# Reshaping an antibody against a DUF2288 protein

The target was a DUF2288 domain-containing protein from Cyanophyceae, possibly a single domain of it: MSQDLKQELTDMLAPADWAWISPHANRGAVVVVDPQLDLVEVGMAIATDNTAAVNHWIAEALITKPSPLQLEVWDQAAKKQFQSLIVQPFVLVQEAPVHEN

The starting binder was an antibody Fv: VH: QVQLVQSGAEVKKPGSSVKVSCKASGGTLSNFRVSWVRQAPGQGLEWMGGIKPIYGVTNYAQKFQGRVTITADESTSTAYMELSSLRSEDTAVYYCARQKPYYWLYPDDDDDGEDIWGQGTTVTVSS VL: QSALTQPASVSASPGQSITISCTGTSSDVGNLNYVSWYQQHPGKAPKLLIFDVSKRPSGVSHRFSGSKSGNTASLTISGLQAEDEADYYCASDLGNLRFVFGTGTKVTVL

Predicted structure:
Amino acid sequence: MSQDLKQELTDMLAPADWAWISPHANRGAVVVVDPQLDLVEVGMAIATDNTAAVNHWIAEALITKPSPLQLEVWDQAAKKQFQSLIVQPFVLVQEAPVHEN
Amino acid sequence: QVQLVQSGAEVKKPGSSVKVSCKASGGTLSNFRVSWVRQAPGQGLEWMGGIKPIYGVTNYAQKFQGRVTITADESTSTAYMELSSLRSEDTAVYYCARQKPYYWLYPDDDDDGEDIWGQGTTVTVSS
Amino acid sequence: QSALTQPASVSASPGQSITISCTGTSSDVGNLNYVSWYQQHPGKAPKLLIFDVSKRPSGVSHRFSGSKSGNTASLTISGLQAEDEADYYCASDLGNLRFVFGTGTKVTVL
């Protein structure tokens, strides 16, 4: 049961540009994940209700809601690339590096 | 406005099982924690277990491990709690509650930070 | 997991303030665990008063306030009114869907 969930989340990792992400941000569903965290590990903690881990990351500002300034900047860059992971009701996003590999 | 509506009162014999339902109207259960809490006559609140329906993740209080099963049907927005091998001390009001563990991260949906509780289901276990 | 410890009862006159303690351990109240408080009138389902230690849901009077220090959370009811006569429970989020209630406190308004 839960051991298959990590694989499902790993398989659901996908690149996305800001144009795709922006409607989810407008409904308040976007969670910005700091590059030092593993996006699947964050997704697993949210999916399994690991509130200790999630609360720690919130307290350290390692996961946040997009700020108004971030949204303003990203709205001007519709092709900006992110790694994304959907963990209902959230869309987790993490900025992707240029020339990844 | 989201409401949780529970199934009606039940009278059961010792050794039998009971299954209580909890249906959300005006909203969903899928993305939330749904907890089951009981209260014996004159006693306090006792957490029994919970589920996150969208991922099927469950956990139970140690006291009820092996006797309680919590499930959900996303298509009907209904959670269920089944308690087996009933004893007279299982006589109680059983509540379901929909909770938000990460309040500040949830999207705005007019469901402003508040738990939503069912009306309770009285289960009486007597010979 | 043991229930969190609360006083069995507290009473005061209208207009006074009362504080209800909720004592646990470093693993259920003292750590990063978030504490909530519930009010329950006779025959009714519990109602959330305080979440995340000190936050009030919309529609809950600012007479209710919460705090935490060490292994003890506290609910303060200021300006006590007759409708505040009820049972009060603390609860702690233990992570991974787990949750625990306190033993409950009956508040009597004299």
């Amino acid at each position: 049961m839960s051991q298959d969930l990590k694989q499902e989340l790993t398989d659901m990792l996908a690149p996305a540009d800001w144009a795709w992400i922006s409607p989810h941000a407008n409904r308040g569903a976007v969670v910005v994940v700091d590059p030092q965290l593993d996006l699947v590990e964050v997704g697993m903690a949210i999916a399994t209700d690991n509130t200790a881990a999630v609360n720690h990351w919130i307290a350290e500002a390692l996961i946040t809601k997009p700020s108004p300034l971030q949204l303003e900047v990203w709205d001007q860059a519709a092709k900006k690339q992110f790694q994304s992971l959907i963990v209902q009701p959230f869309v987790l996003v993490q900025e992707a590096p240029v020339h990844e590999n | 406005q989201v409401q949780l509506v529970q199934s009606g009162a039940e009278v059961k014999k010792p050794g039998s099982s009971v299954k209580v339902s909890c249906k959300a109207s005006g909203g969903t259960l899928s993305n939330f924690r749904v907890s089951w809490v009981r209260q014996a006559p004159g006693q306090g609140l006792e957490w029994m277990g919970g589920i996150k329906p969208i991922y099927g993740v469950t956990n139970y209080a140690q006291k009820f491990q092996g006797r309680v099963t919590i499930t959900a049907d996303e298509s009907t927005s209904t959670a269920y709690m089944e308690l087996s091998s009933l004893r007279s001390e299982d006589t109680a009001v059983y509540y379901c509650a929909r909770q938000k563990p990460y309040y500040w991260l949830y999207p705005d949906d007019d469901d402003d930070g508040e738990d939503i509780w069912g009306q309770g289901t009285t289960v009486t276990v007597s010979s | 997991q043991s229930a969190l410890t609360q006083p069995a009862s507290v009473s005061a006159s209208p207009g006074q303030s009362i504080t209800i303690s909720c004592t646990g351990t470093s693993s259920d109240v003292g750590n990063l665990n978030y504490v909530s408080w519930y009010q329950q009138h006779p025959g009714k389902a519990p109602k959330l008063l305080i979440f995340d230690v000190s936050k009030r849901p919309s529609g809950v009077s600012h007479r209710f306030s919460g705090s935490k220090s060490g292994n003890t959370a506290s609910l303060t009811i200021s300006g006590l009114q007759a409708e505040d006569e009820a049972d009060y429970y603390c609860a702690s989020d233990l992570g991974n869907l787990r949750f625990v209630f306190g033993t409950g406190t009956k508040v009597t308004v004299l």

The site centred on the target's stretch from Ile46 to Ile58, where a polar loop of Asp49 and Asn50 joined two helical segments. Nearby lay hydrophobic residues, including Leu5, Val31, Val87 and Phe90, and a loop carrying Lys65.

Antibody residues are labelled VH or VL, and unlabelled residues belong to the target. Numbering is sequential along each chain. All structures and outcomes here were computed, not measured.

## 1. VH Arg33Phe

VH Arg33Phe was predicted to be detrimental to binding. The arginine in CDR-H1 had formed a salt bridge with the target's Asp49, while the phenylalanine could not be placed reliably. A nonpolar ring was probably a poor partner for that carboxylate.

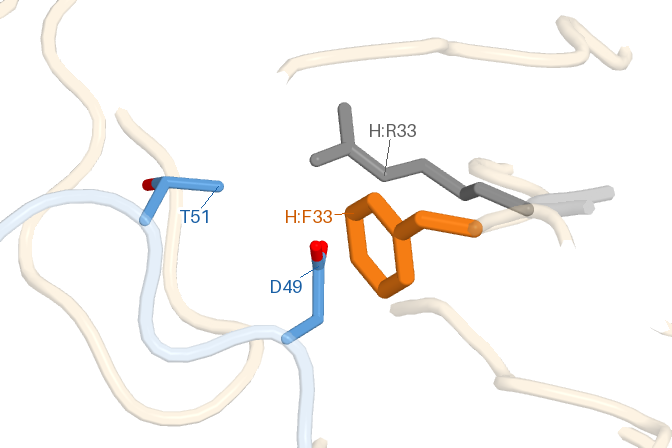
VH Arg33Phe near Asp49 and Thr51, with the old side chain gray, the new one orange and target residues blue. Here and below, any dashes link polar atoms that lie close in one sampled model; only those that persist from model to model count as bonds in the text.

## 2. VH Tyr102Phe

In modelled binding, VH Tyr102Phe was neither a gain nor a loss, so the starting design remained the current lead. This CDR-H3 tyrosine had hydrogen-bonded to the backbone of Asn50 and Thr51. Phenylalanine gave up those bonds but added packing against Ile46 and Asn50, and VH Lys52 gained a salt bridge to Asp49, perhaps compensating.

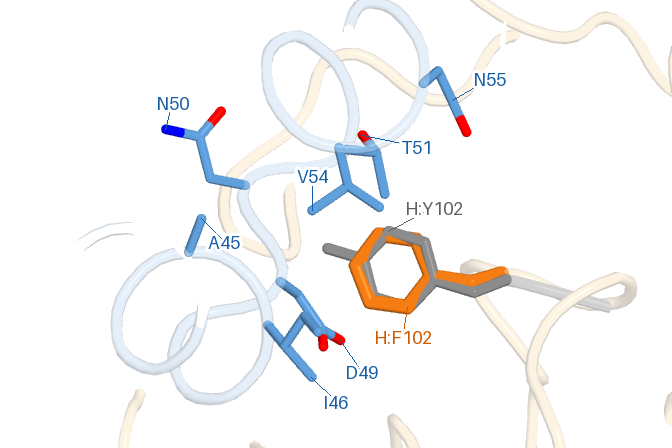
VH Tyr102Phe among target residues including Ile46, Asp49, Asn50, Thr51 and Val54.

## 3. VH Tyr55Leu

After VH Tyr55Leu, the binder showed a large loss in predicted affinity. The CDR-H2 tyrosine had rested against Leu5, Ala47 and Val87 while hydrogen-bonding to the Gln88 backbone. Leucine's placement was uncertain, but its shorter reach and missing hydroxyl plausibly explained the loss.

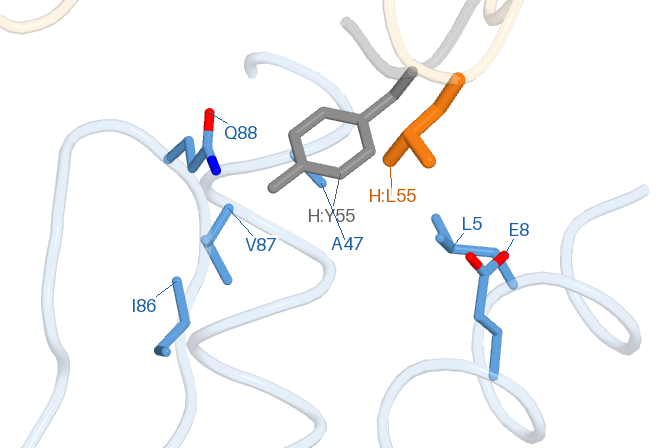
VH Tyr55Leu with the target's Leu5, Ala47, Val87 and Gln88.

## 4. VH Val57Ser

VH Val57Ser was computed to harm binding. Valine had packed against Thr48, whereas serine hydrogen-bonded to the Ala47 backbone, and CDR-H3 contacts shifted a little. The new bond apparently did not repay the lost packing.

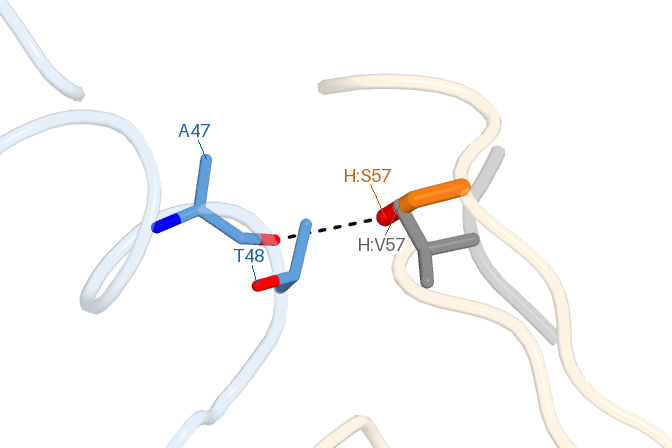
VH Val57Ser beside the target's Ala47 and Thr48.

## 5. VH Tyr106Ile and VH Pro107Gln

Together, VH Tyr106Ile and VH Pro107Gln neither raised nor lowered predicted binding, and were not kept. The tyrosine's backbone hydrogen bond to Lys65 and packing against Pro89 and Phe90 disappeared. Glutamine leaned on Lys65, where proline had met Gly28, Ala29 and Pro89. Those original contacts may have contributed little.

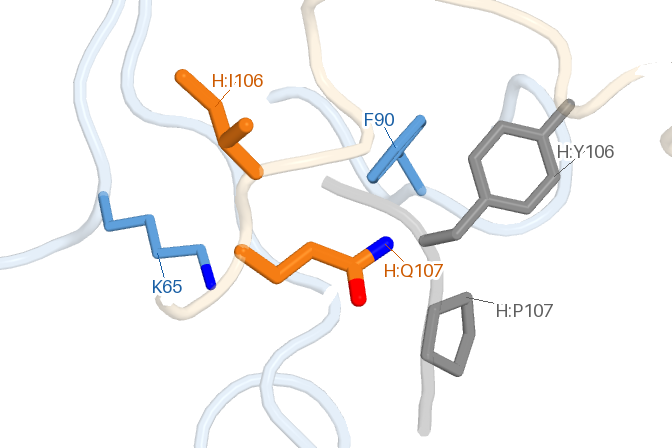
VH Tyr106Ile and VH Pro107Gln near Lys65 and Phe90, with the old binder overlaid on the new pose.

## 6. VH Trp104Arg and VL Tyr34Ile

With VH Trp104Arg and VL Tyr34Ile, the binder made a large gain in predicted affinity and became the current lead. Tryptophan had only grazed Lys65, but the arginine made a backbone hydrogen bond to Asn55. The VL tyrosine had packed against Asn55, which isoleucine scarcely reached.

VH Tyr102 also gained a backbone hydrogen bond to Asn55, and VH Lys52 a salt bridge to Asp49, while contacts with Pro89 and Gly28 fell away. CDR-H3 may have settled better around Asn55, though neither swap could be credited alone.

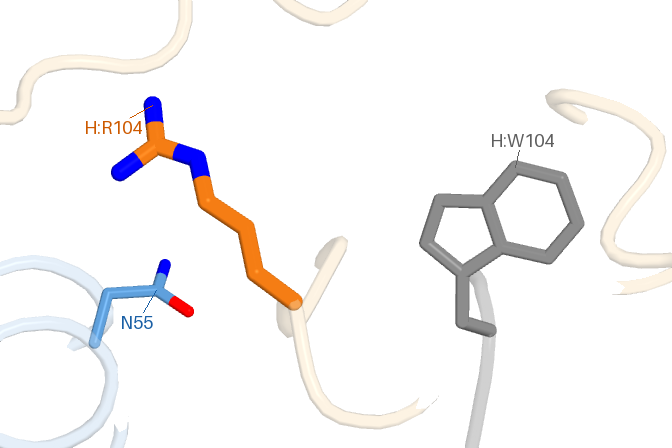
VH Trp104Arg beside Asn55, with the old binder overlaid on the new pose.

## 7. VL Asn96Pro

VL Asn96Pro was predicted to benefit binding and was carried forward. The CDR-L3 asparagine had hydrogen-bonded to Thr48 and, backbone to backbone, to Asp49. Proline kept only the packing against Asn50, but VL Leu97 gained a backbone bond with Thr48 and VL Leu32 reached Ala52. Proline's rigidity may have held the loop in a favorable shape.

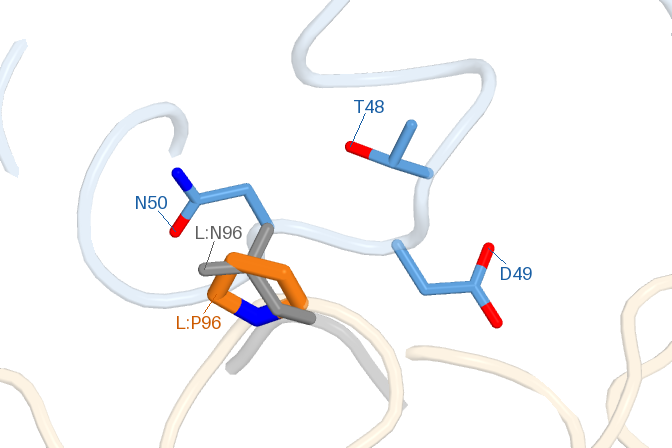
VL Asn96Pro with the target's Thr48, Asp49 and Asn50.

## 8. VH Phe32Tyr

For computed binding, VH Phe32Tyr was no step forward or back, and it was left out. Neither ring made lasting contact with the target, so the added hydroxyl presumably had nothing to engage.

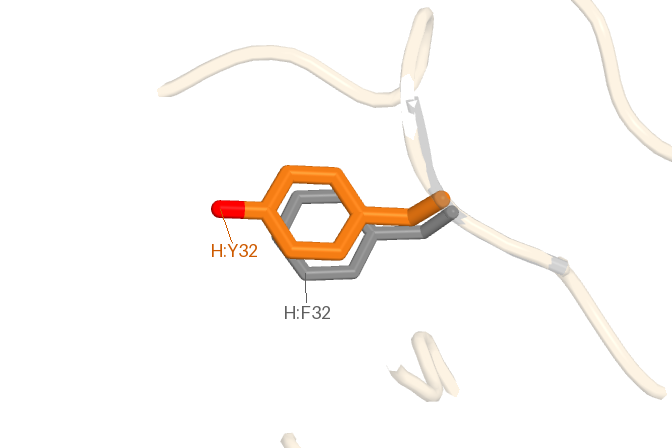
VH Phe32Tyr, with no target residue close enough to draw.

## 9. VL Leu97Tyr

After VL Leu97Tyr, expected affinity fell below that of the current lead. Leucine had packed against Asp49 and shared a backbone hydrogen bond with Thr48. Tyrosine held neither contact, and VL Leu32 lost Ala52, suggesting that the larger ring disturbed the loop's fit.

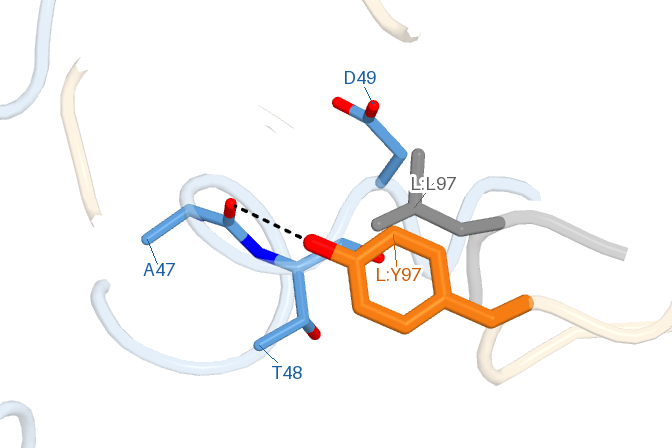
VL Leu97Tyr near the target's Ala47, Thr48 and Asp49.

## 10. VL Asp93Asn

VL Asp93Asn was modelled as highly detrimental to binding. Aspartate had packed against Thr51 and hydrogen-bonded to it, while asparagine merely brushed it. The two are similar in size, so the carboxylate's strength as a hydrogen-bond acceptor probably mattered. New contacts elsewhere, with Gln88 and Thr48, did not compensate.

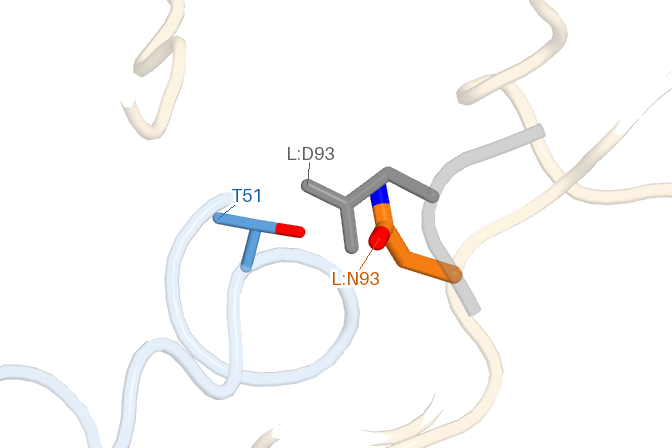
VL Asp93Asn beside the target's Thr51.

## 11. VH Arg33Lys

In predicted binding, VH Arg33Lys was a step backward from the current lead. By now the arginine only skimmed Asp49, and lysine did the same with the same charge. The contacts did not explain the loss.

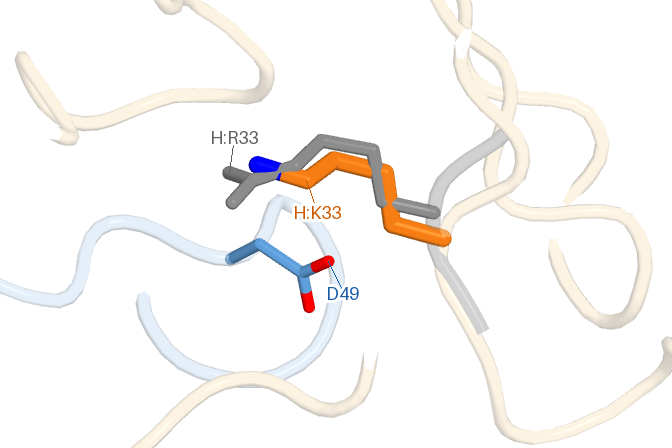
VH Arg33Lys near the target's Asp49.

## 12. VL Gly95Asp

VL Gly95Asp brought a large loss in computed affinity. Glycine had sat lightly against Asp49, Asn50 and Thr51. Aspartate pressed on Asn50, and VL Leu32 lost Ala52. Crowding, repulsion from Asp49 or the loss of glycine's backbone freedom could each have contributed.

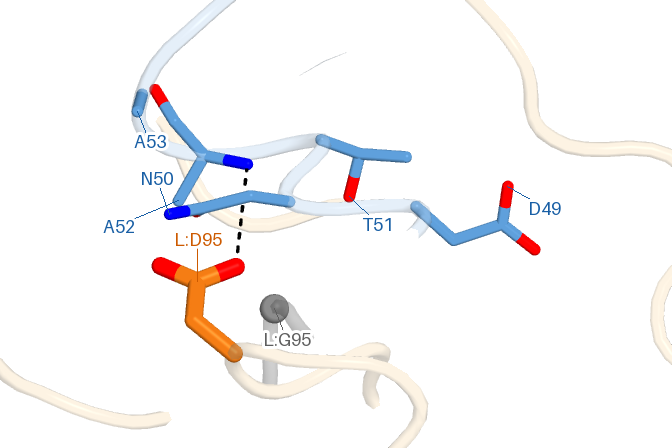
VL Gly95Asp beside the target's stretch from Asp49 to Ala53.

## 13. VH Arg33Asn

VH Arg33Asn was predicted to be neutral for binding and was not adopted. Asparagine replaced arginine's faint contact with a hydrogen bond to Asp49. Given the phenylalanine and lysine results, suitable polar geometry seemed more important here than positive charge.

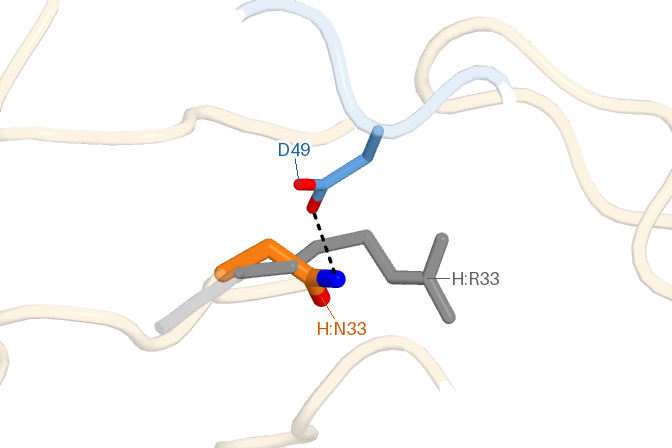
VH Arg33Asn near the target's Asp49.

## 14. VL Leu32Asn and VL Ile34Leu

The CDR-L1 pair VL Leu32Asn and VL Ile34Leu set modelled binding back. Asparagine gave up the old leucine's packing against Ala52 and His56. The new leucine traded a slight touch on Asn55 for packing against Thr51, which VL Asp93 lost. Either swap could have been responsible.

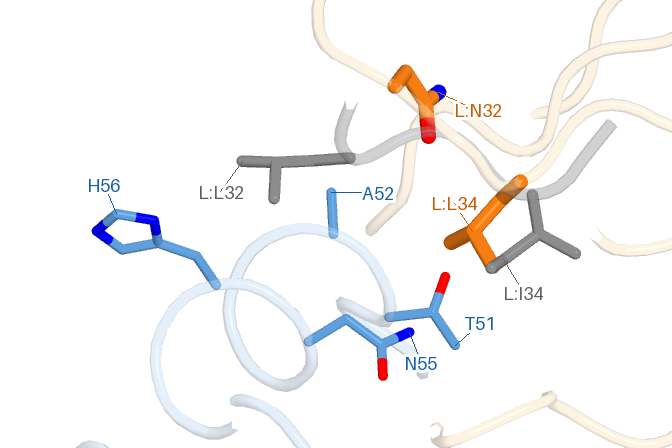
VL Leu32Asn and VL Ile34Leu with Thr51, Ala52, Asn55 and His56.

## 15. VH Arg104Leu and VH Tyr106Arg

After VH Arg104Leu and VH Tyr106Arg, predicted affinity dropped sharply. Leucine lay against Phe90, and the new arginine lost the tyrosine's contact with Lys65. The backbone hydrogen bonds from VH positions 102 and 104 to Asn55 both vanished, a likely cost that could not be assigned to one swap.

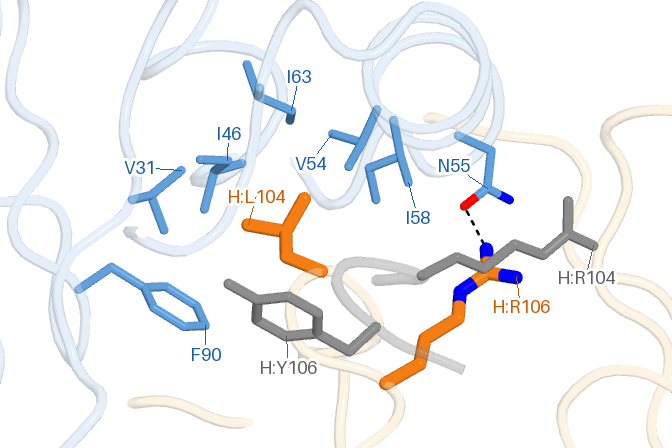
VH Arg104Leu and VH Tyr106Arg near Val54, Asn55, Ile58 and Phe90, with the old binder overlaid on the new pose.

## 16. VH Tyr55Val

VH Tyr55Val was computed to be detrimental to binding. Valine kept the contact with Leu5 but lost Ala47, Val87 and the Gln88 hydrogen bond. VH Ile54 also left Gln88, and VL Leu97 lost its bond with Thr48. As with leucine, a smaller aliphatic group seemed unable to span this patch.

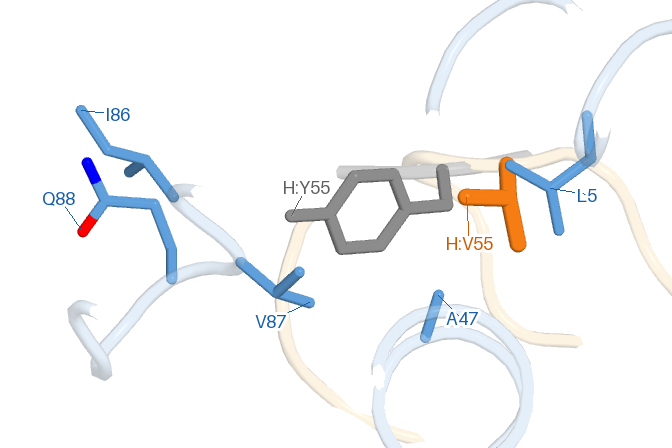
VH Tyr55Val with the target's Leu5, Ala47, Val87 and Gln88.

## 17. VH Leu105Phe

In predicted binding, VH Leu105Phe improved on the current lead and was kept. Leucine had touched Ile58, Ile63 and Thr64. Phenylalanine retained these and added Val31, Lys65 and Phe90, probably filling this largely hydrophobic patch more completely.

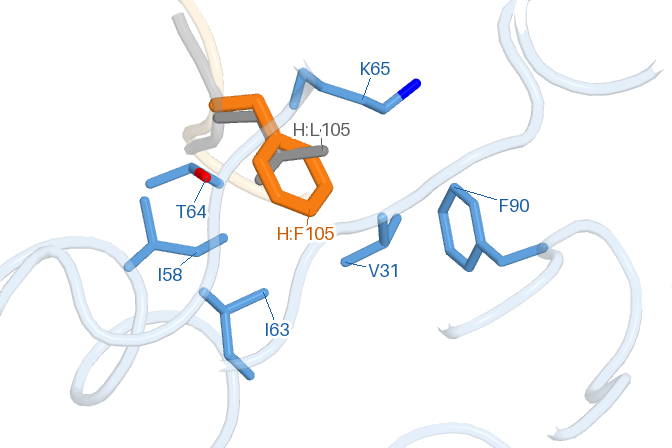
VH Leu105Phe among Val31, Ile58, Ile63, Thr64, Lys65 and Phe90.

## 18. VH Tyr103Arg

After VH Tyr103Arg, the binder showed a large loss in expected affinity. Tyrosine had packed against Thr51, Val54 and Phe90, and arginine kept only Phe90. Both CDR-H3 backbone bonds to Asn55 went too, although VH Arg33 regained its salt bridge with Asp49. A flexible, charged side chain likely suited this mostly nonpolar surface poorly.

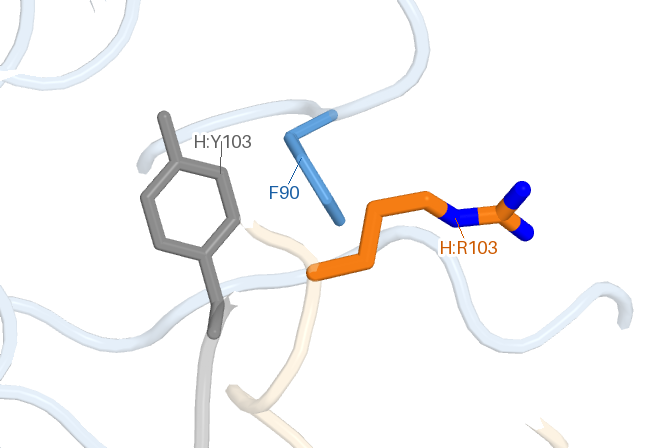
VH Tyr103Arg beside Phe90, with the old binder overlaid on the new pose.

## What this target wants from a binder

The best design came from variant 17 and carried VH Trp104Arg, VH Leu105Phe, VL Tyr34Ile and VL Asn96Pro. It was predicted to bind far better than the start, through a confidently modelled interface.

Its sequence was: VH: QVQLVQSGAEVKKPGSSVKVSCKASGGTLSNFRVSWVRQAPGQGLEWMGGIKPIYGVTNYAQKFQGRVTITADESTSTAYMELSSLRSEDTAVYYCARQKPYYRFYPDDDDDGEDIWGQGTTVTVSS VL: QSALTQPASVSASPGQSITISCTGTSSDVGNLNIVSWYQQHPGKAPKLLIFDVSKRPSGVSHRFSGSKSGNTASLTISGLQAEDEADYYCASDLGPLRFVFGTGTKVTVL

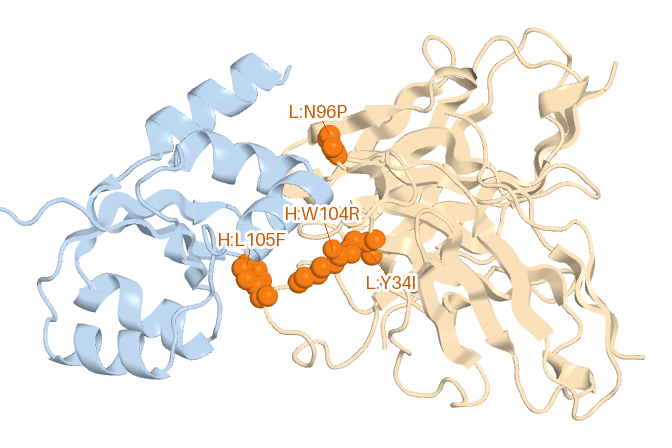
The final complex, with the target pale blue, the binder pale orange and side chains that differ from the start as orange spheres.

The predictions favored aromatic side chains on the hydrophobic patches: VH Tyr55 against Leu5, Ala47 and Val87, VH Tyr103 against Val54 and Phe90, and VH Phe105 against Val31, Ile58 and Ile63. They also favored a CDR-H3 pose with backbone hydrogen bonds to Asn55, which appeared when VH Arg104 and VL Ile34 arrived together.

From Thr48 to Thr51, the preferred partner was a closely fitted CDR-L3, with a carboxylate at VL Asp93, no side chain at VL Gly95, a rigid VL Pro96 and an aliphatic VL Leu97. VH Lys52 supplied a positive charge opposite Asp49.

The changes to avoid, by these predictions, were smaller aliphatic residues at VH 55, serine at VH 57, arginine at VH 103, phenylalanine or lysine at VH 33, an amide at VL 93, an acid at VL 95 and a bulky ring at VL 97.